The target was 50S ribosomal protein L19 from Streptococcus: MQVEIKNIIQTDKQTETIREVHDCQLGQKNGMAYILYQNTDKERVLLKYKEQELLMVRYSEPRTIMSFQEDRLTAAQIPTPLGLQKLTVETTRLFIQPENQYIAADYVLKQAETEDVFARYQLTISWY

The starting binder was a nanobody: QVQLAESGGGLVQPGGSLRLSCSASGGLFDFRVFGWYRQAPGKQRELVASIQIFFVRLTNYADSVKGRFTISRDNVEKRVYLEMNNLKPEDTAVYYCNAKRRGVDYWGQGTQVTVSS

In silico complex, binder last:
Amino acid sequence: MQVEIKNIIQTDKQTETIREVHDCQLGQKNGMAYILYQNTDKERVLLKYKEQELLMVRYSEPRTIMSFQEDRLTAAQIPTPLGLQKLTVETTRLFIQPENQYIAADYVLKQAETEDVFARYQLTISWY
Amino acid sequence: QVQLAESGGGLVQPGGSLRLSCSASGGLFDFRVFGWYRQAPGKQRELVASIQIFFVRLTNYADSVKGRFTISRDNVEKRVYLEMNNLKPEDTAVYYCNAKRRGVDYWGQGTQVTVSS
Repeated sequence: MQVEIKNIIQTDKQTETIREVHDCQLGQKNGMAYILYQNTDKERVLLKYKEQELLMVRYSEPRTIMSFQEDRLTAAQIPTPLGLQKLTVETTRLFIQPENQYIAADYVLKQAETEDVFARYQLTISWY
Repeated sequence: QVQLAESGGGLVQPGGSLRLSCSASGGLFDFRVFGWYRQAPGKQRELVASIQIFFVRLTNYADSVKGRFTISRDNVEKRVYLEMNNLKPEDTAVYYCNAKRRGVDYWGQGTQVTVSS
């Protein structure tokens, strides 16, 4: 089984597309479905979802965590060379269609003190 | 063999600008975390700027360069850049390109930047 993760990242000046395809395992635990894969850095990545929630955990040290809920501000925790950065995720569209093996999320990231938004993200997750 | 190679260093007057470039070969450009570090004589190597991309495109800068330096990457040319504006004498250092994968750092050989009147 494979998962495709595609992210279209739009800034003022350019559009970048990041696309990865990995072998994956599907499962269910505690009423949530999940997709588990290894990224190109050989880190495990867990995608957990239910009707209107998506959670991504990358098993880095410390862990990378991003939560997505439509029309809600949620948290992101992202390790950087300067330390762990905590950001706010604003998800404008979250579309979870397990019957079609498809998830889409449109979001931006904000820093609490500035609220600056420099990029927009269009994420798609497909498995087959 | 994985390799990073820096270019674009040189001598410039205070207030001037330089653009550093780093080429990544041997699969290194597939890494998601790149950085520029610098080391002045008698000082420890310090982070100047980092860029990472995955579910987020995130850049970070040392306080001393914030607003003056910009890190970027180009997926077509497989290069990472450091645009340096309004350069000051304290920016004088050897600048190193860095890629990080699974806790392992990969370094280029460095390029000298000298800011002097």

The site was a largely hydrophobic face of the target's strands, including Met56, Met66 and Leu123. It was bordered by the target's loop through Pro81 and Leu82, and by a charged patch of Glu20, Asp41 and Arg58. The nanobody engaged it mainly through CDR2.

Residues are numbered sequentially along each chain, not by an antibody scheme. Nothing here was measured; all structures and outcomes were computed.

## Step 1: R32A

The binder's Arg32, in CDR1, formed salt bridges with target Glu20 and Asp41 and a hydrogen bond to Thr40. Trimming it to alanine was predicted to be harmful, and the starting design was kept. Ala32 made no lasting contact, probably lacking both the reach and the charge to engage these acids.

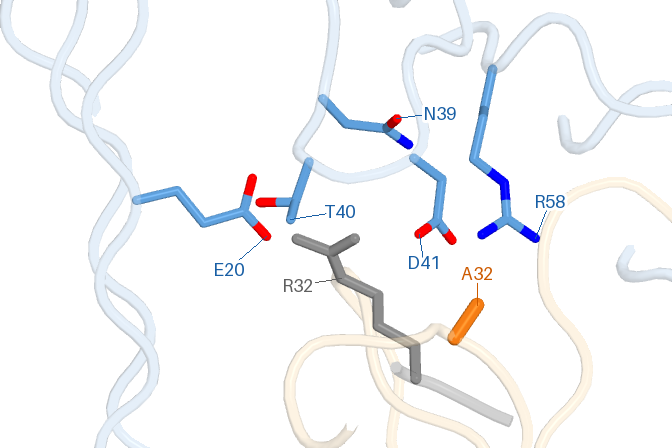
R32A, with the old side chain gray, the new one orange, and target residues including Glu20, Thr40 and Asp41 blue. Dashes in these pictures mark polar contacts in a single prediction; a bond that most other predictions lack is treated as absent in the text.

## Step 2: F54R

In CDR2, Phe54 rested against target Met56 and Arg58. Arginine was predicted to be harmless but no improvement, and was not adopted. It paired with target Glu20 and Asp41 and made a backbone hydrogen bond to Asn7, gains that may only have offset the lost aromatic packing.

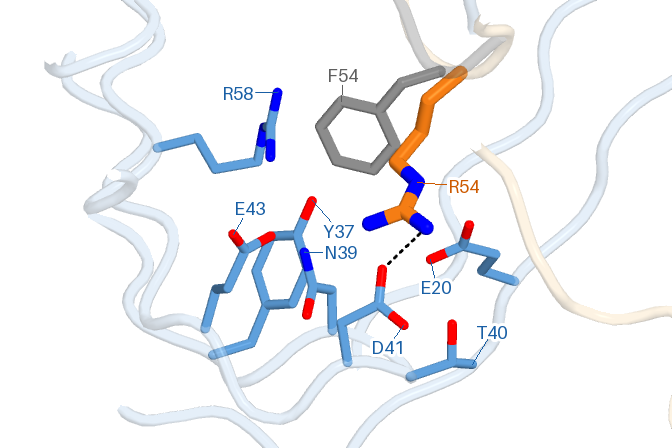
F54R beside target Glu20, Asp41 and Arg58.

## Step 3: F54D

The same phenylalanine, lying on target Met56 and Arg58, next became aspartate. This replacement was predicted to be helpful and gave the best design so far. Asp54 stayed against target Arg58 and added a salt bridge to it, a plausible source of the gain. The binder's Val33, Gln52 and Val56 also picked up packing contacts.

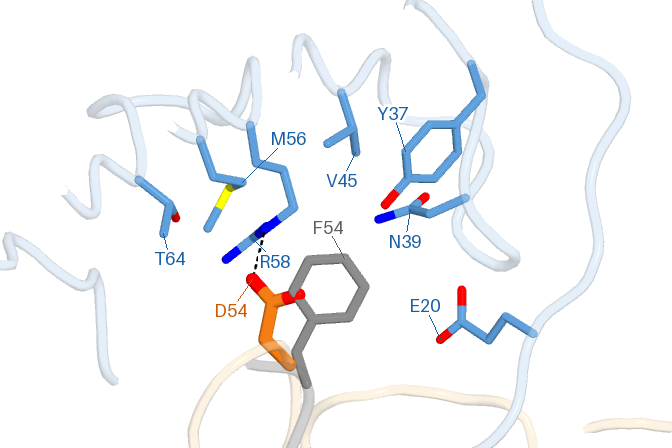
F54D with target Met56 and Arg58.

## Step 4: S50T+D54R+R57L

Within CDR2, Ser50 touched target Pro81, Asp54 paired with target Arg58, and Arg57 lay on target Ile9 while pairing with Glu16. Together the replacements were predicted to be helpful, and all were carried forward.

Thr50, with its extra methyl group, also reached target Leu82. Arg54 formed salt bridges with target Asp41 and Glu43, although it sat near the like charge of Arg58. Leu57 gave up the old side-chain contacts but kept a backbone hydrogen bond to target Tyr121, against which the binder's Val56 now settled. No single replacement could be given the credit.

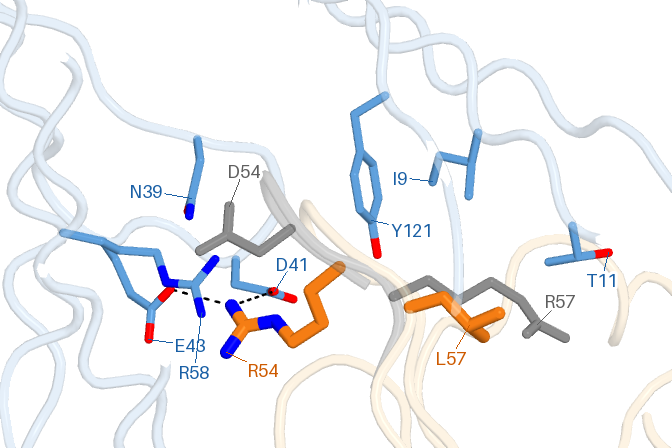
D54R and R57L among target Ile9, Asp41, Glu43, Arg58 and Tyr121.

## Step 5: R54Q+F55I+R102S

The binder's Arg54 paired with target Asp41 and Glu43, and its Phe55 nestled among target Met56, Met66 and Leu123. Arg102, in CDR3, only grazed the target. The combination was predicted to be very harmful and was dropped. Gln54 hydrogen-bonded to target Arg58, while Ile55 kept only target Met56 as a packing partner. Lost charge pairing and a less well filled hydrophobic patch could both have contributed.

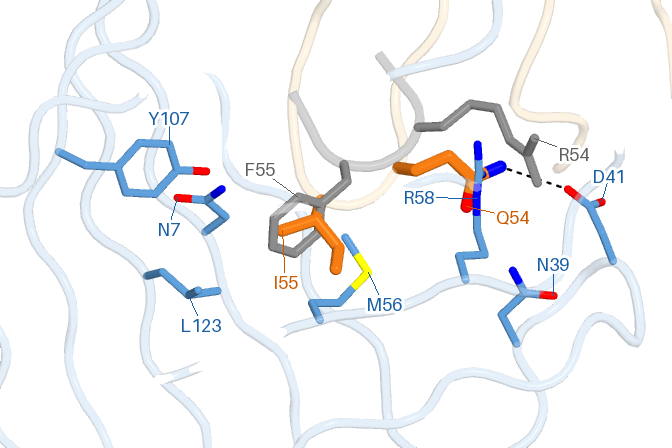
F55I and R54Q near target Asp41, Met56, Arg58 and Leu123.

## Step 6: L57Q+L58E

The binder's Leu57 made the backbone bond to target Tyr121, and its Leu58 covered target Ile78 and Leu87. Making both polar was predicted to be severely harmful, so the leucines stayed. The variant could not be placed reliably on the target, leaving no contacts to interpret, though a carboxylate would plausibly be costly on that oily surface.

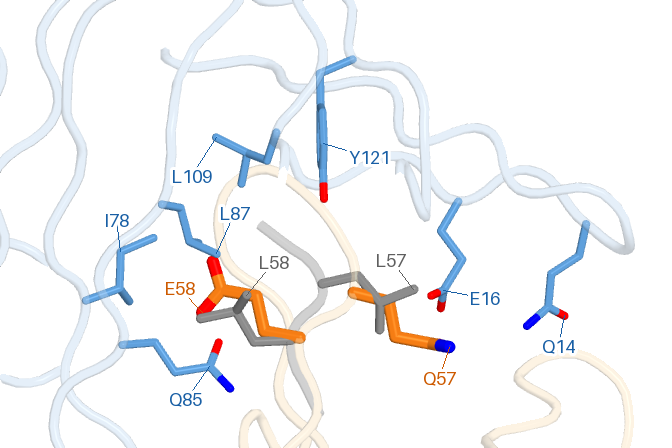
L57Q and L58E, laid onto the earlier design's pose, near target Ile78, Leu87 and Tyr121.

## Step 7: L58S

This time Leu58 alone, still over target Ile78 and Leu87, was replaced. Serine was predicted to be very harmful and was rejected. It found a hydrogen bond to target Gln85, which apparently could not make up for the nonpolar surface that leucine had buried.

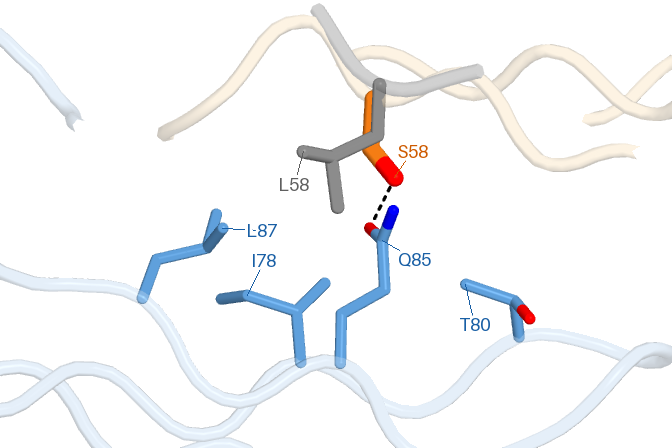
L58S with target Ile78, Gln85 and Leu87.

## Step 8: T50Y+R54E+R102H

In the binder, Thr50 sat on target Pro81 and Leu82, Arg54 paired with target Asp41 and Glu43, and Arg102 skimmed target Thr40 and Asp41. Predicted to be strongly harmful, this set was discarded. Tyr50 spread onto target Thr80 and Glu54 paired with target Arg58, but the pose shifted and the binder's Ile53 left target Ile9 and Glu16. Tyrosine's bulk may have displaced CDR2, though its effect was not isolated.

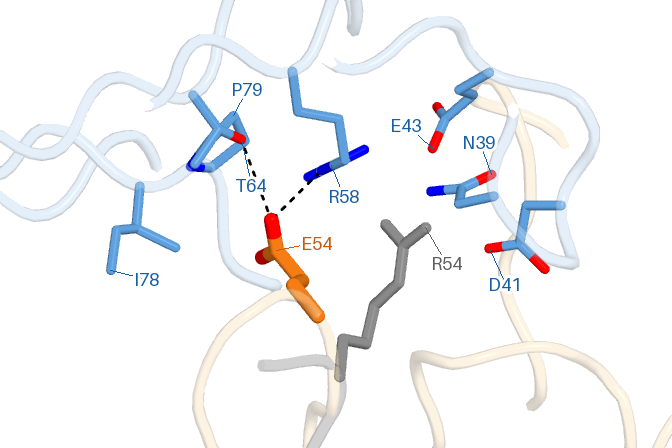
R54E beside target Asp41, Glu43 and Arg58.

## Step 9: R32Q+T59L

The binder's Arg32 paired with target Glu20, and its Thr59 made a backbone hydrogen bond to target Gln85. These replacements were predicted to be very harmful, and neither was kept. Gln32 only brushed target Glu20 and Thr40, and Leu59 had no stable partner. The loss at position 32 echoed step 1, but either change could have mattered.

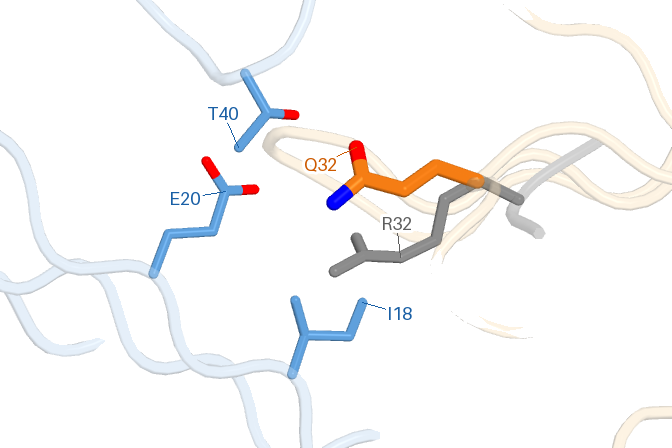
R32Q near target Ile18, Glu20 and Thr40.

## Step 10: Q52N

Gln52, in CDR2, hydrogen-bonded to the backbone of target Pro79 and leaned on Thr80. Shortening it to asparagine was predicted to be severely harmful, and glutamine remained. No trustworthy pose emerged. Since asparagine offers the same amide on a chain one methylene shorter, reach was the likely problem.

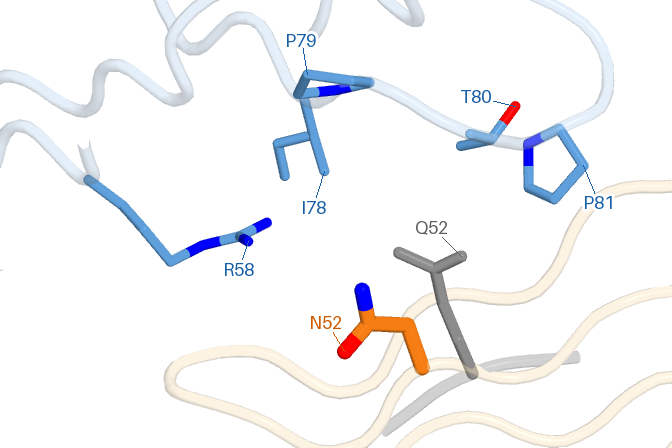
Q52N with target Pro79, Thr80 and Pro81.

## Step 11: Q52D

The same glutamine, engaging target Pro79 and Thr80, became aspartate. This too was predicted to be very harmful and was set aside. Asp52 made only glancing contact with target Arg58 and Pro79. It is both shorter and unable to donate a hydrogen bond to a backbone carbonyl, which probably explained the loss.

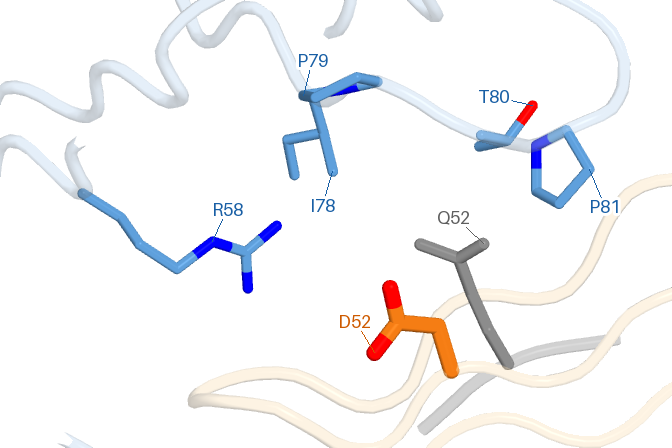
Q52D with target Arg58, Pro79 and Thr80.

## Step 12: F55Y+T59I

The binder's Phe55 lay among target Met56, Met66 and Leu123, while its Thr59 had the backbone bond to target Gln85. The pair was predicted to be strongly harmful, leaving the best design so far unchanged. Tyr55 traded its hydrophobic partners for target Asn39 and Arg58, and Ile59 lost steady contact. The added hydroxyl may have drawn the ring toward polar company, although position 59 could have shared the blame.

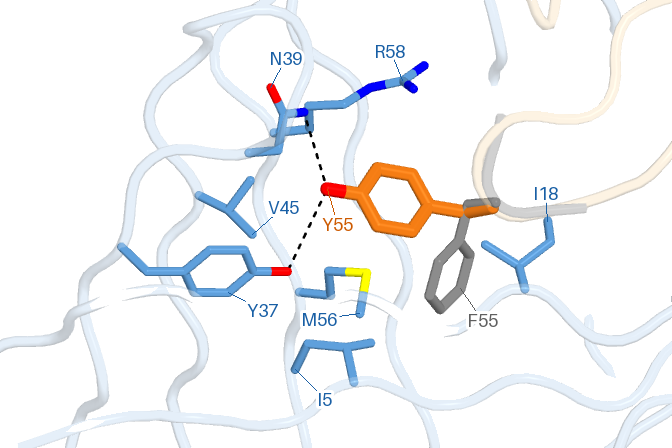
F55Y among target Asn39, Met56 and Arg58.

## Step 13: F29D+K100E

Phe29, in CDR1, scarcely reached target Glu16, and Lys100, in CDR3, rested on target Pro81. Making both acidic was predicted to be helpful, and this became the best design so far.

Neither new residue held a steady contact, so the contacts offered no direct explanation. Elsewhere, the binder's Phe55 gained target Ile5, and its Arg54 gained a backbone hydrogen bond to target Arg58. Its Arg32 exchanged the salt bridge with target Glu20 for packing on Asp41, suggesting that this particular bridge was dispensable.

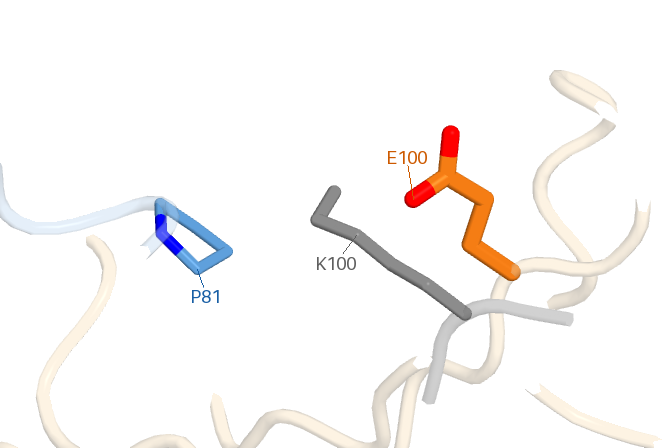
K100E beside target Pro81.

## Step 14: T50S+R54Y+E100K

The binder's Thr50 now touched target Pro81, its Arg54 paired with target Asp41, and its Glu100 had no regular partner. The three replacements were predicted to be very harmful and were not retained. Ser50 still met target Pro81, Lys100 found no steady contact, and Tyr54 hydrogen-bonded to target Asp41. Losing the salt bridge was one possible cause, but two earlier replacements were also undone.

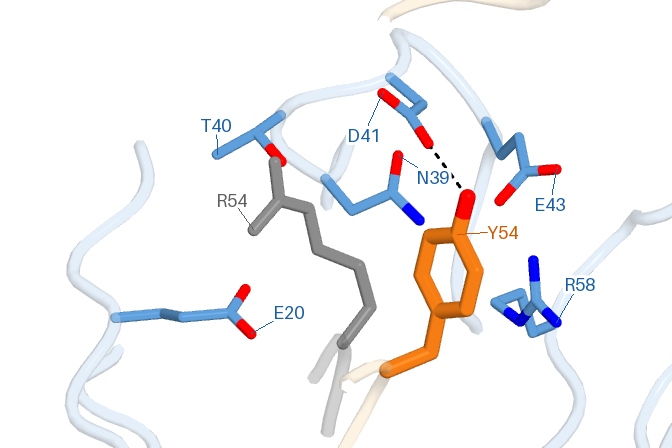
R54Y near target Asp41 and Arg58.

## Step 15: T50Y+F55L+R102S

The binder's Phe55 was surrounded by target Ile5, Leu47, Met56, Met66 and Leu123. Its Thr50 met target Pro81, and its Arg102 remained marginal. This set was predicted to be strongly harmful and was dropped. Leu55 kept a backbone bond to target Asn7 but lost the ring's packing. New hydrogen bonds from Tyr50 to target Thr80 and from Ser102 to target Asp41 apparently did not compensate, though no replacement was isolated.

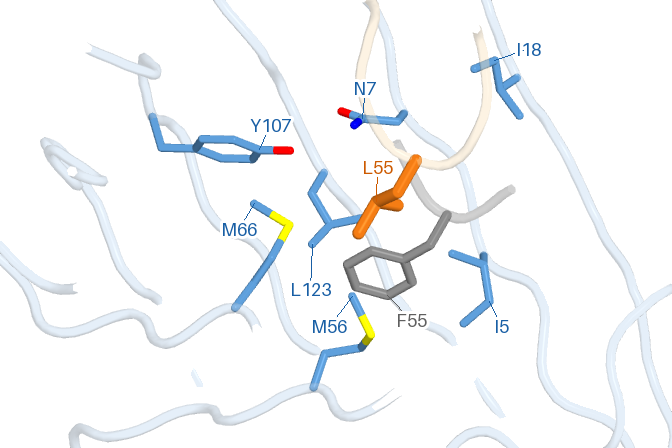
F55L among target Ile5, Met56, Met66 and Leu123.

## Step 16: R54Q

The binder's Arg54 held a salt bridge with target Asp41 and a backbone bond to Arg58. On its own, glutamine was predicted to be very harmful, so arginine stayed. Gln54 merely skirted the charged patch, and neighboring Phe55 lost contact with target Ile5 and Glu20. In this setting, the salt bridge probably helped to seat the tip of CDR2.

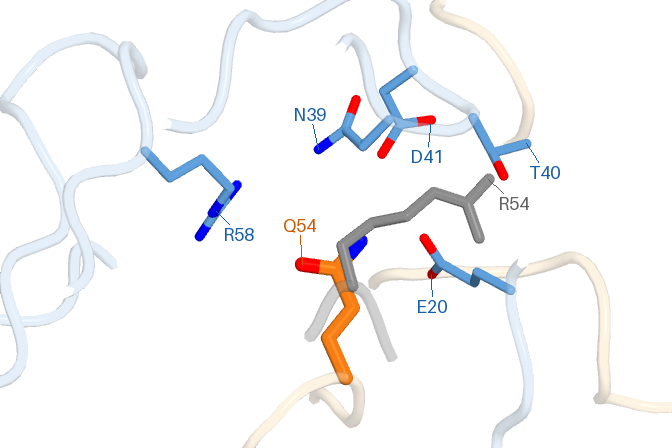
R54Q with target Glu20, Asp41 and Arg58.

## Step 17: T50G

The binder's Thr50 lay against target Pro81. Removing its side chain was predicted to be severely harmful, and threonine was kept. Gly50 made no persistent contact, and the binder's Val33 and Gln52 also lost their packing on the target loop. A gap, a more flexible backbone, or both may have loosened this edge.

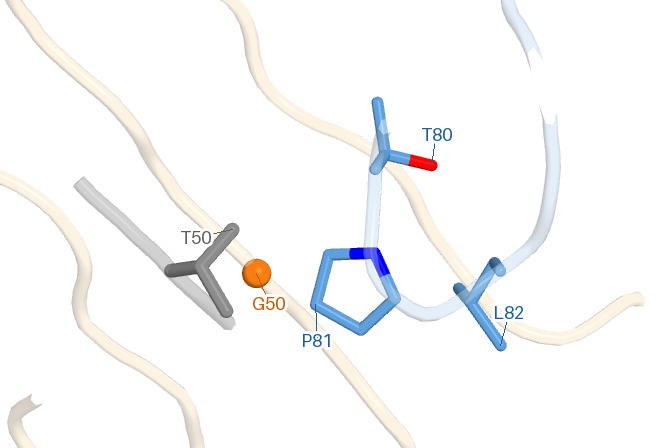
T50G beside target Thr80, Pro81 and Leu82.

## Step 18: R54F+L57G

The binder's Arg54 paired with target Asp41, while its Leu57 lay on target Ile9 and Glu16 and bonded to Tyr121. Replacing both was predicted to be very harmful, and the variant was rejected. Phe54 rested on target Glu20 and Thr40, and Gly57 kept only faint contacts, without the backbone bond. Lost charge pairing and a floppier CDR2 were both plausible causes.

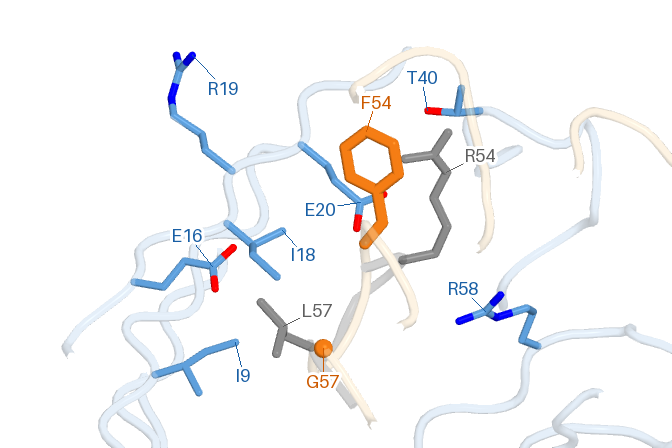
R54F and L57G near target Ile9, Glu16, Glu20 and Thr40.

## The final design

The best design overall came from step 13 and carried F29D+S50T+F54R+R57L+K100E: QVQLAESGGGLVQPGGSLRLSCSASGGLDDFRVFGWYRQAPGKQRELVATIQIRFVLLTNYADSVKGRFTISRDNVEKRVYLEMNNLKPEDTAVYYCNAERRGVDYWGQGTQVTVSS

It was predicted to be far better than the starting nanobody, with a confidently modelled interface.

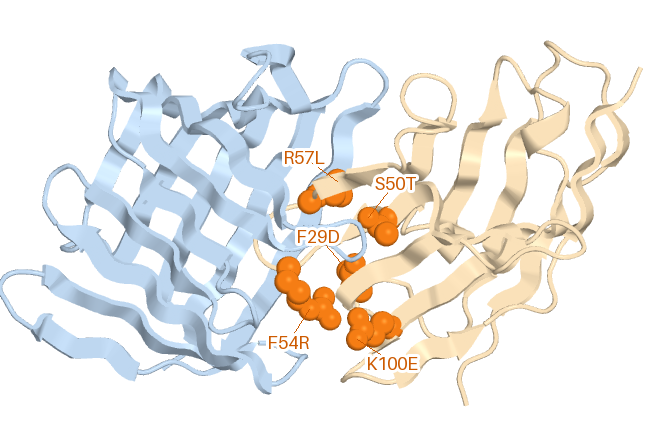
The final complex, with the target pale blue, the binder pale orange, and side chains that differ from the start as orange spheres.

## What the predictions favored

CDR2 carried the interface, and the predictions favored hydrophobic side chains where it crossed the target's strands: Phe55 against target Met56, Met66 and Leu123, followed by Val56, Leu57 and Leu58. The evidence was most direct for Leu58. Every variant with isoleucine, leucine or tyrosine at position 55 fared much worse, but each carried other replacements.

Along the target's Pro79 to Leu82 stretch, fit appeared to be exacting. The predictions favored a compact threonine at binder position 50 and the full reach of glutamine at 52.

At the charged patch, they favored the binder's Arg32 and a charged residue at 54. Context mattered, since aspartate beat arginine in the starting design, whereas the final design used arginine. The acids at binder positions 29 and 100 helped as a pair, for unclear reasons.

The clearest things to avoid were shortening Arg32 or Gln52, putting glycine at 50, exchanging Arg54 for glutamine, and trading the hydrophobic contact of Leu58 for a polar one.